# Building a minibinder around a tryptophan in a putative Se/S carrier protein

A tryptophan sits in a loop near the end of our target, a putative Se/S carrier protein-like domain-containing protein from Syntrophothermus. Its broad indole ring offers both a surface to lean against and a hydrogen-bond donor, and the 93-residue helical minibinder we start from gathers around it. The structures and effects here all come from a prediction model, and real binding may differ.

Target sequence: MEEVDWYVLFPNHHEGLRLYRKLQVHGISCTIAPTPRAVSCCCGISLVVPAEAVDEVKAVAETVQVKVEGIVPVAKRKQWKYRSS

Starting binder: SNSKEAEVNYLIDAMMNGAGLSRKERLSLFRMLYNIVREAVDRAEDADEFRAFIDRAYRIVEEGGEGEQEEAMEMFLLMVRDHREDILDALRN

In silico complex, binder last:
Amino acid sequence: MEEVDWYVLFPNHHEGLRLYRKLQVHGISCTIAPTPRAVSCCCGISLVVPAEAVDEVKAVAETVQVKVEGIVPVAKRKQWKYRSS
Amino acid sequence: SNSKEAEVNYLIDAMMNGAGLSRKERLSLFRMLYNIVREAVDRAEDADEFRAFIDRAYRIVEEGGEGEQEEAMEMFLLMVRDHREDILDALRN
Repeated sequence: MEEVDWYVLFPNHHEGLRLYRKLQVHGISCTIAPTPRAVSCCCGISLVVPAEAVDEVKAVAETVQVKVEGIVPVAKRKQWKYRSS
Repeated sequence: SNSKEAEVNYLIDAMMNGAGLSRKERLSLFRMLYNIVREAVDRAEDADEFRAFIDRAYRIVEEGGEGEQEEAMEMFLLMVRDHREDILDALRN
């Protein structure tokens, strides 16, 4: 089954960290990750959130006035591949 | 276990739990962690985005002002913690 992670996109890393800190305070699960090339974001970092948290993340972002450029589904990343083989 | 794996776990925990660490101590831990994480990432063929991120954070820490350094160290630590499994796996291989 193909599963997705939801990536919250930002205009810059400062906005990303601001939202990340607020989500931590609210106990909302999120992970900082590099923005995948597939979504072509200018910022370089994203927050990965579970699907059930997306609406809450939008609400928190609006409350603290963090600029969010989008929240997009991205196929889950495969494990890193190594050179030694 | 690999001594570098143990060092990564120690450094992450020390930085995460280190409310009493001075700025100099955090910078020292950051540099040690960066070097090991960069070695791990260099073993991976498909971690270019992660590598670019950690290298950018490193440059900000080395070249930025105090506020920029603290933000970049925090960003780096969180990224490394959140990808600890990938990093440890790379160090094993």

That tryptophan is the target's Trp80. The binder's second helix and the following loop run alongside it, while the fourth helix crosses the target's Ile32 strand and reaches the helix carrying Leu17 and Tyr20. Every swap is made in the binder, and each mutant is compared with the working design, the best one up to that point.

## The edge of the target's strand

We begin in the fourth helix, with glutamate in place of Asp82. Predicted binding is much stronger. The aspartate touches the target's Thr31 and hydrogen-bonds to the backbone of Ile32. The longer glutamate lies against both residues, and the binder's His83 takes over the backbone bond. That rearrangement may explain the gain, even though the binder's Met75 loses touch with the target's Ile45. This mutant becomes the working design.

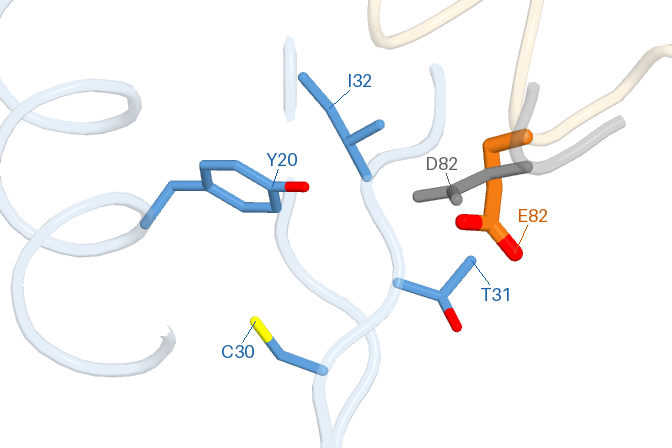
Glutamate (orange) in place of the binder's Asp82 (gray), with the target's Tyr20, Cys30, Thr31 and Ile32 in blue. Here and below, any dashes link polar atoms that lie close in one sampled model; the text follows the consensus of the predictions, so the two can differ.

## The third helix

Two swaps come together here: aspartate in place of Glu49 and tyrosine in place of Phe53. The pair strengthens predicted binding, and both are kept. Asp49 retains the glutamate's contacts with the target's Pro36 and Arg37 and adds a salt bridge to Arg77. Tyr53 rests on the target's Ile45 as the phenylalanine did, while the binder's Arg56 now bonds to the backbone of the target's Cys43. These additions may outweigh some backbone bonds lost at the target's Arg83.

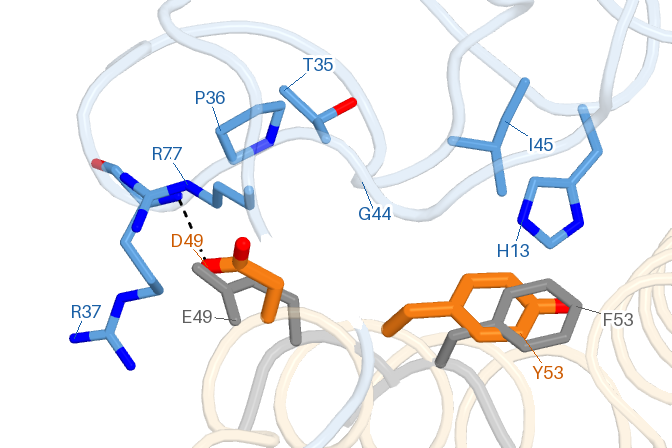
Aspartate in place of Glu49 and tyrosine in place of Phe53, with target residues including His13, Pro36, Arg37, Ile45 and Arg77.

With glutamate back in place of Asp49, and nothing else changed, predicted binding is weaker. Both acids touch the target's Pro36 and Arg37, bond to the Arg37 backbone and pair with Arg77, so the contacts do not explain the difference. Asp49 stays.

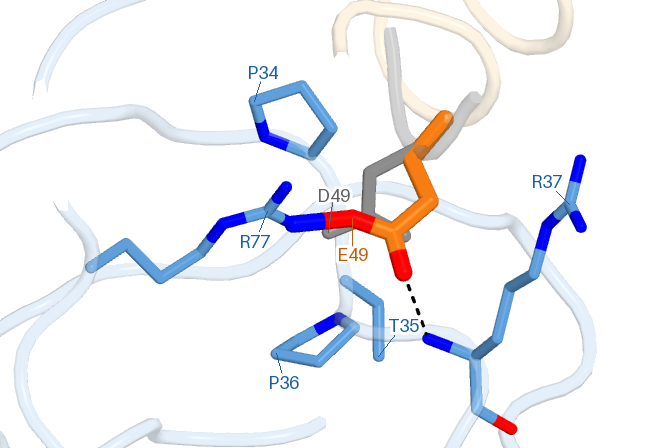
Glutamate in place of Asp49, beside the target's Pro36, Arg37 and Arg77.

## From the tryptophan loop to the fourth helix

Next come glutamine in place of Ala47, in the loop after the second helix, and aspartate in place of Glu71, in the fourth helix. Stronger predicted binding carries both into the working design. Gln47 keeps the alanine's contact with the target's Trp80 and adds a hydrogen bond to it. Asp71 gives up the glutamate's bond to the target's His14 but sits against His13, His14 and Leu17. The binder's Tyr53 also gains a hydrogen bond to His13, so the credit could lie in several places.

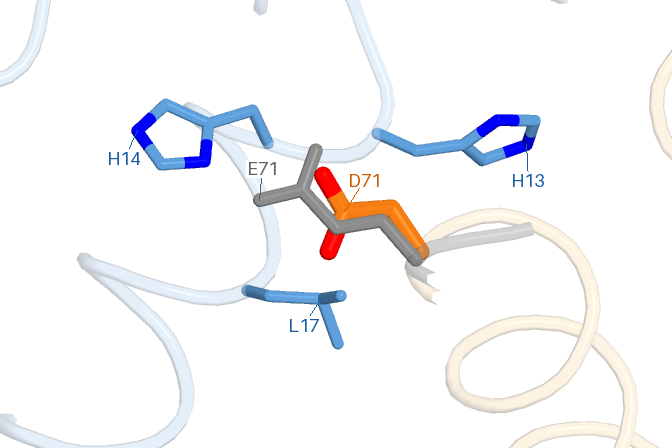
Aspartate in place of Glu71, near the target's His13, His14 and Leu17.

Further along the fourth helix, we try aspartate in place of Glu82 with glutamine in place of His83. Predicted binding comes out stronger, and both are adopted, undoing the first swap. Glu82 was by now touching only the target's Thr31. Asp82 restores the hydrogen bond to the Ile32 backbone, and Gln83 keeps the one histidine made, so these neighbors seem to suit the exposed strand edge as a pair. The binder's Asp46 also regains its hold on the target's Trp80 and Lys81.

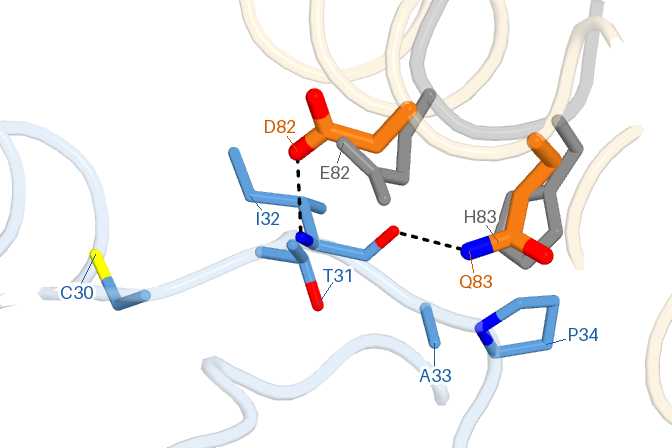
Aspartate in place of Glu82 and glutamine in place of His83, along the target's Cys30 to Pro34.

Asparagine in place of Ala44, in the loop, arrives with valine in place of Leu78, in the fourth helix. This mutant has weaker predicted binding and is set aside. Asn44 keeps the alanine's contacts with the target's Trp80 and Arg83 and adds Lys81 and the Tyr82 backbone, but the binder's Asp46 lets go of Trp80 and Lys81. Val78 still meets the target's Tyr20 and Ile32, though it may fill that space less well than leucine. Either swap could be responsible.

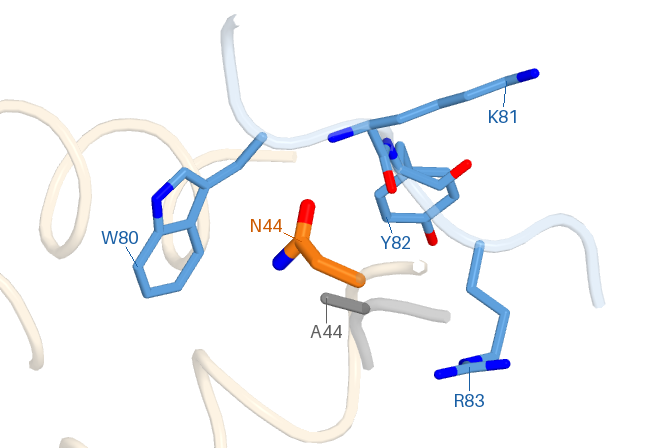
Asparagine in place of Ala44, next to the target's Trp80, Lys81, Tyr82 and Arg83.

Lengthening two acids, with glutamate in place of both Asp49 and Asp71, leaves predicted binding about the same. Glu49 trades the salt bridge to the target's Arg77 for a bond to the Arg37 backbone. Where Asp71 was touching only the target's Leu17, Glu71 also bonds to His14. Gains and losses may cancel, and the aspartates remain.

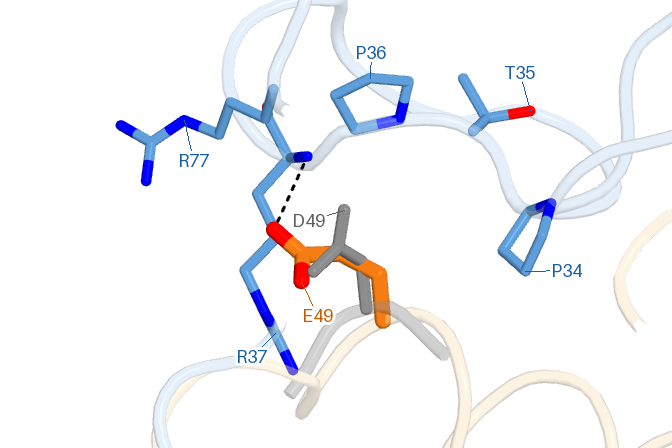
Glutamate in place of Asp49, shown with the target's Pro34 to Arg37 and Arg77.

## Around the target's Tyr20, Ile32 and Ile45

With glycine in place of Ala44 and glutamate in place of Leu78, predicted binding is far weaker. Gly44 loses the alanine's contacts with the target's Trp80 and Arg83, and the binder's Asp42 and Asp46 lose backbone bonds to the same stretch. Glu78 still reaches the target's Tyr20 but no longer Ile32. A floppier loop and a charge on a hydrophobic patch are both plausible causes, and neither swap is kept.

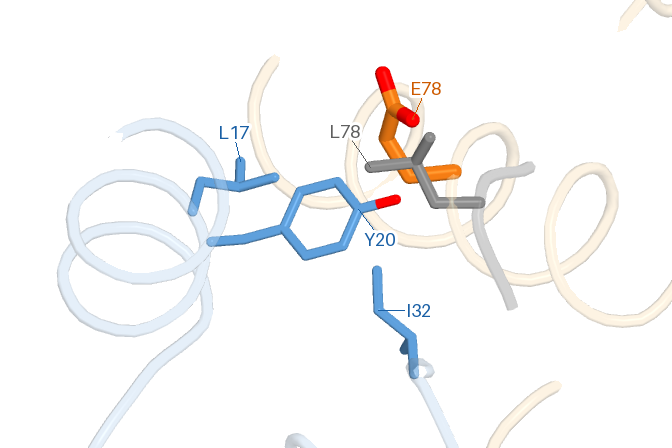
Glutamate in place of Leu78, with the target's Leu17, Tyr20 and Ile32.

Another mutant has glutamate in place of Tyr53 and tyrosine in place of Leu78. Predicted binding weakens, so the working design stands. Glu53 stays against the target's Gly44 and Ile45 but loses both the contact and the hydrogen bond with His13. Tyr78 adds the target's Leu17 to leucine's partners, Tyr20 and Ile32. An acid may be a poor substitute for a ring beside Ile45, or the new tyrosine may be too bulky.

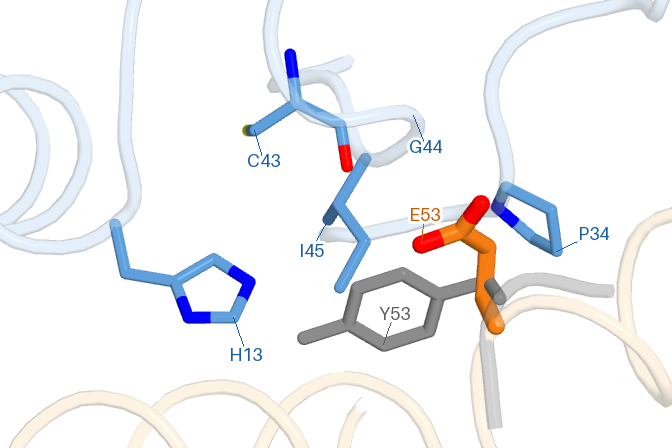
Glutamate in place of Tyr53, among the target's His13, Pro34, Cys43, Gly44 and Ile45.

## Facing the target's loops

Lysine in place of Arg43, at the end of the second helix, is paired with glutamate in place of Asp49. Predicted binding hardly moves, and neither is adopted. Residue 43 bonds to the target's Arg83 backbone to backbone, which lysine does just as arginine did. Glu49 again exchanges the salt bridge with the target's Arg77 for the Arg37 backbone.

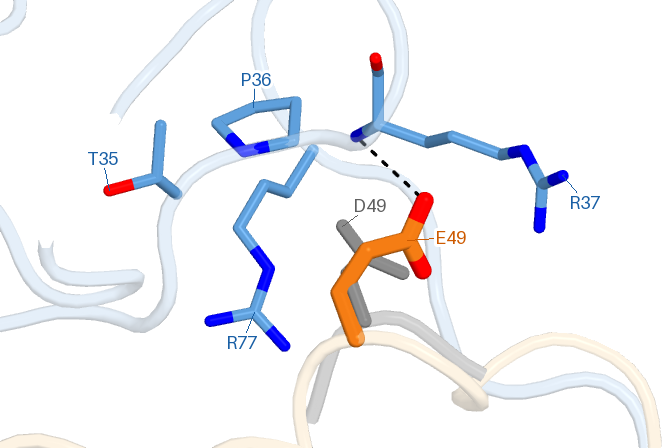
Glutamate in place of Asp49, near the target's Thr35, Pro36, Arg37 and Arg77.

Phenylalanine in place of Ala40, also in the second helix, gives weaker predicted binding and is dropped. The alanine only grazes the target's Trp80, and the phenylalanine finds no lasting partner on the target. Its bulk might disturb the binder's own packing, but the contacts offer no clear explanation.

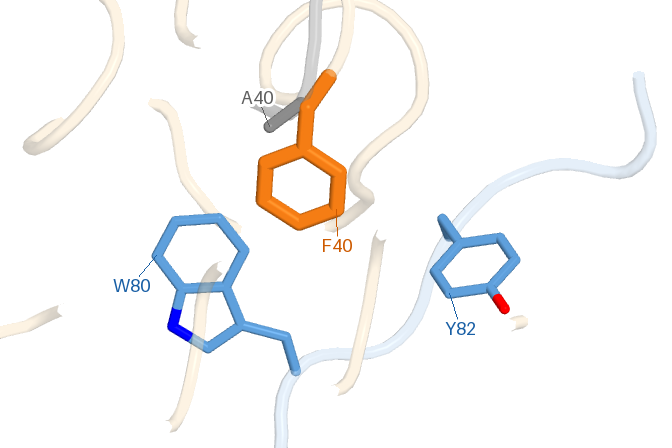
Phenylalanine in place of Ala40, shown with the target's Trp80 and Tyr82.

Predicted binding is essentially unchanged by leucine in place of Ile36 together with proline in place of Asp49. Residue 36, in the second helix, has no stable target contact in either form. Pro49 keeps the contacts with the target's Pro36 and Arg37 but cannot pair with Arg77, which suggests the salt bridge is dispensable. We stay with the working design.

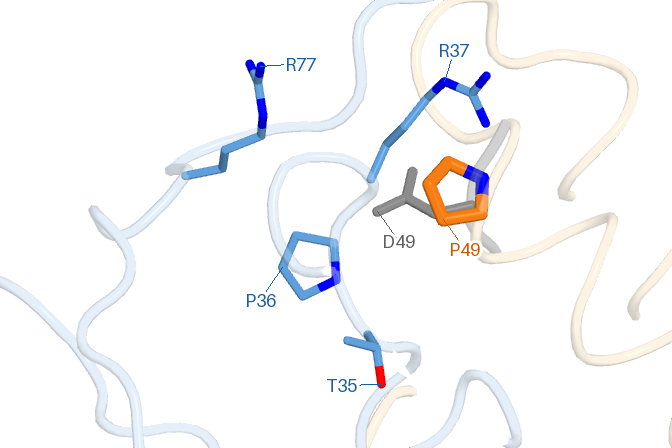
Proline in place of Asp49, with the target's Thr35, Pro36, Arg37 and Arg77.

Alanine in place of Gln47 and glutamate in place of Arg51 make little difference to predicted binding, and are not kept. Gln47 was no longer hydrogen-bonding to the target's Trp80, and alanine touches the ring too. In the third helix, Arg51 sits near the target's like-charged Arg83. Glutamate removes that possible repulsion but forms no lasting contact of its own.

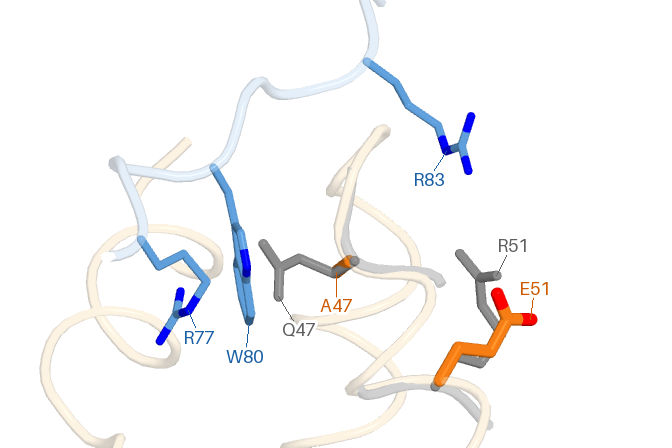
Alanine in place of Gln47 and glutamate in place of Arg51, with the target's Arg77, Trp80 and Arg83.

At the end of the binder, we try glutamate in place of Asp89 and methionine in place of Asn93. Predicted binding holds level, so both are passed over. Either acid at 89 merely brushes the target's Tyr82, and methionine leans on that ring as asparagine did. This rim appears undemanding.

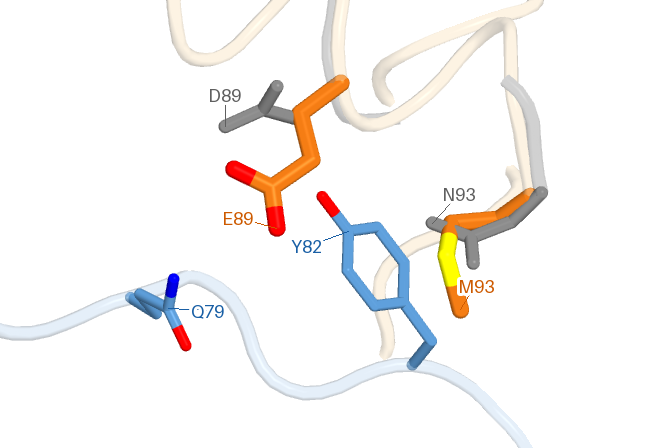
Glutamate in place of Asp89 and methionine in place of Asn93, near the target's Gln79 and Tyr82.

Serine in place of Asp49, with valine in place of Ile87 in the fourth helix, yields similar predicted binding and is not taken up. Ser49 only skims the target's Pro34 to Arg37 and loses the salt bridge to Arg77. The binder's Asp86 picks up that arginine, perhaps compensating. Valine, like isoleucine, scarcely reaches the target's Trp80.

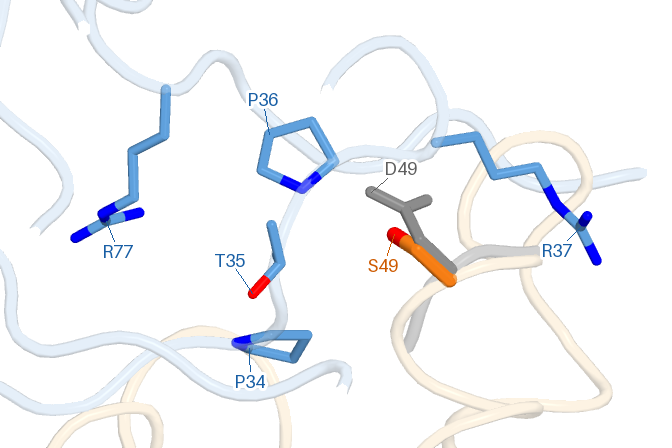
Serine in place of Asp49, beside the target's Pro34 to Arg37 and Arg77.

## The fourth helix along the strand

Isoleucine in place of Asp82 and asparagine in place of Asp86 make predicted binding weaker, and both are rejected. Ile82 lies against the target's Thr31 and Ile32, but its side chain cannot make the aspartate's backbone hydrogen bond. Asn86 touches the target's Trp80 as before, while the binder's Asp46 loses Trp80 and Lys81. Glu82 also lacked that bond, so it is unlikely to be the whole story. Removing two acids near a positively charged target loop may matter too.

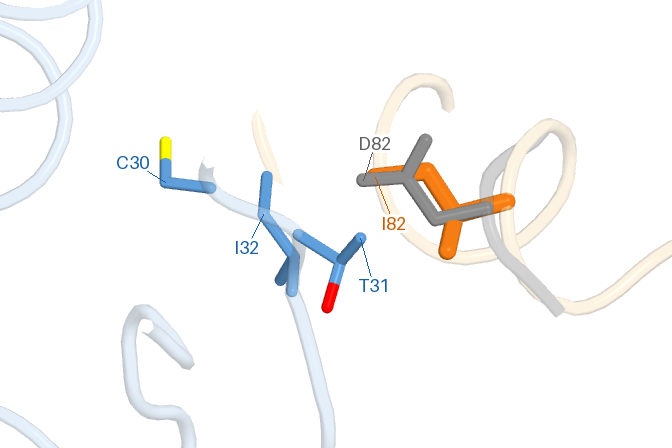
Isoleucine in place of Asp82, against the target's Cys30, Thr31 and Ile32.

## What this target wants

The best design overall differs from the start by Gln47, Asp49, Tyr53, Asp71 and Gln83. Its predicted binding is far stronger, and its interface is modelled with confidence.

Final binder: SNSKEAEVNYLIDAMMNGAGLSRKERLSLFRMLYNIVREAVDRAEDQDDFRAYIDRAYRIVEEGGEGEQEDAMEMFLLMVRDQREDILDALRN

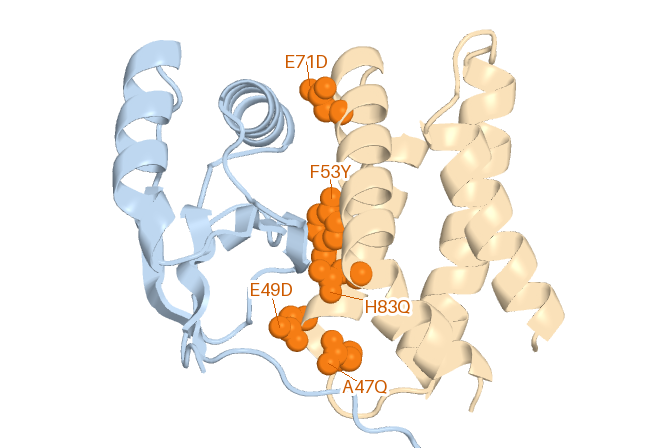
The final complex, with the target in pale blue, the binder in pale orange and the side chains that differ from the start as orange spheres.

The predictions favor a hydrophobic center, with the binder's Met75, Leu78 and Met79 covering the target's Leu17, Tyr20, Ile32 and Ile45, although the methionines were never varied. Beside them, the preferred arrangement has Tyr53 reaching the target's His13, and polar side chains at binder positions 82 and 83 along the Ile32 backbone.

Around the target's Trp80, the favored design uses the binder's Val41, Ala44, Phe50 and Ala90 as a nonpolar cradle, while residues 42 to 46 hydrogen-bond to the target's Lys81 and Arg83. Binder positions 43, 47, 51, 71, 89 and 93 look more forgiving. So does 49, although aspartate beats glutamate when that swap is made alone.

The predictions argue against a bulky ring at binder position 40. More tentatively, since these swaps came in pairs, they also argue against replacing Ala44 or Leu78, putting an acid at 53, or stripping the charges from 82 and 86.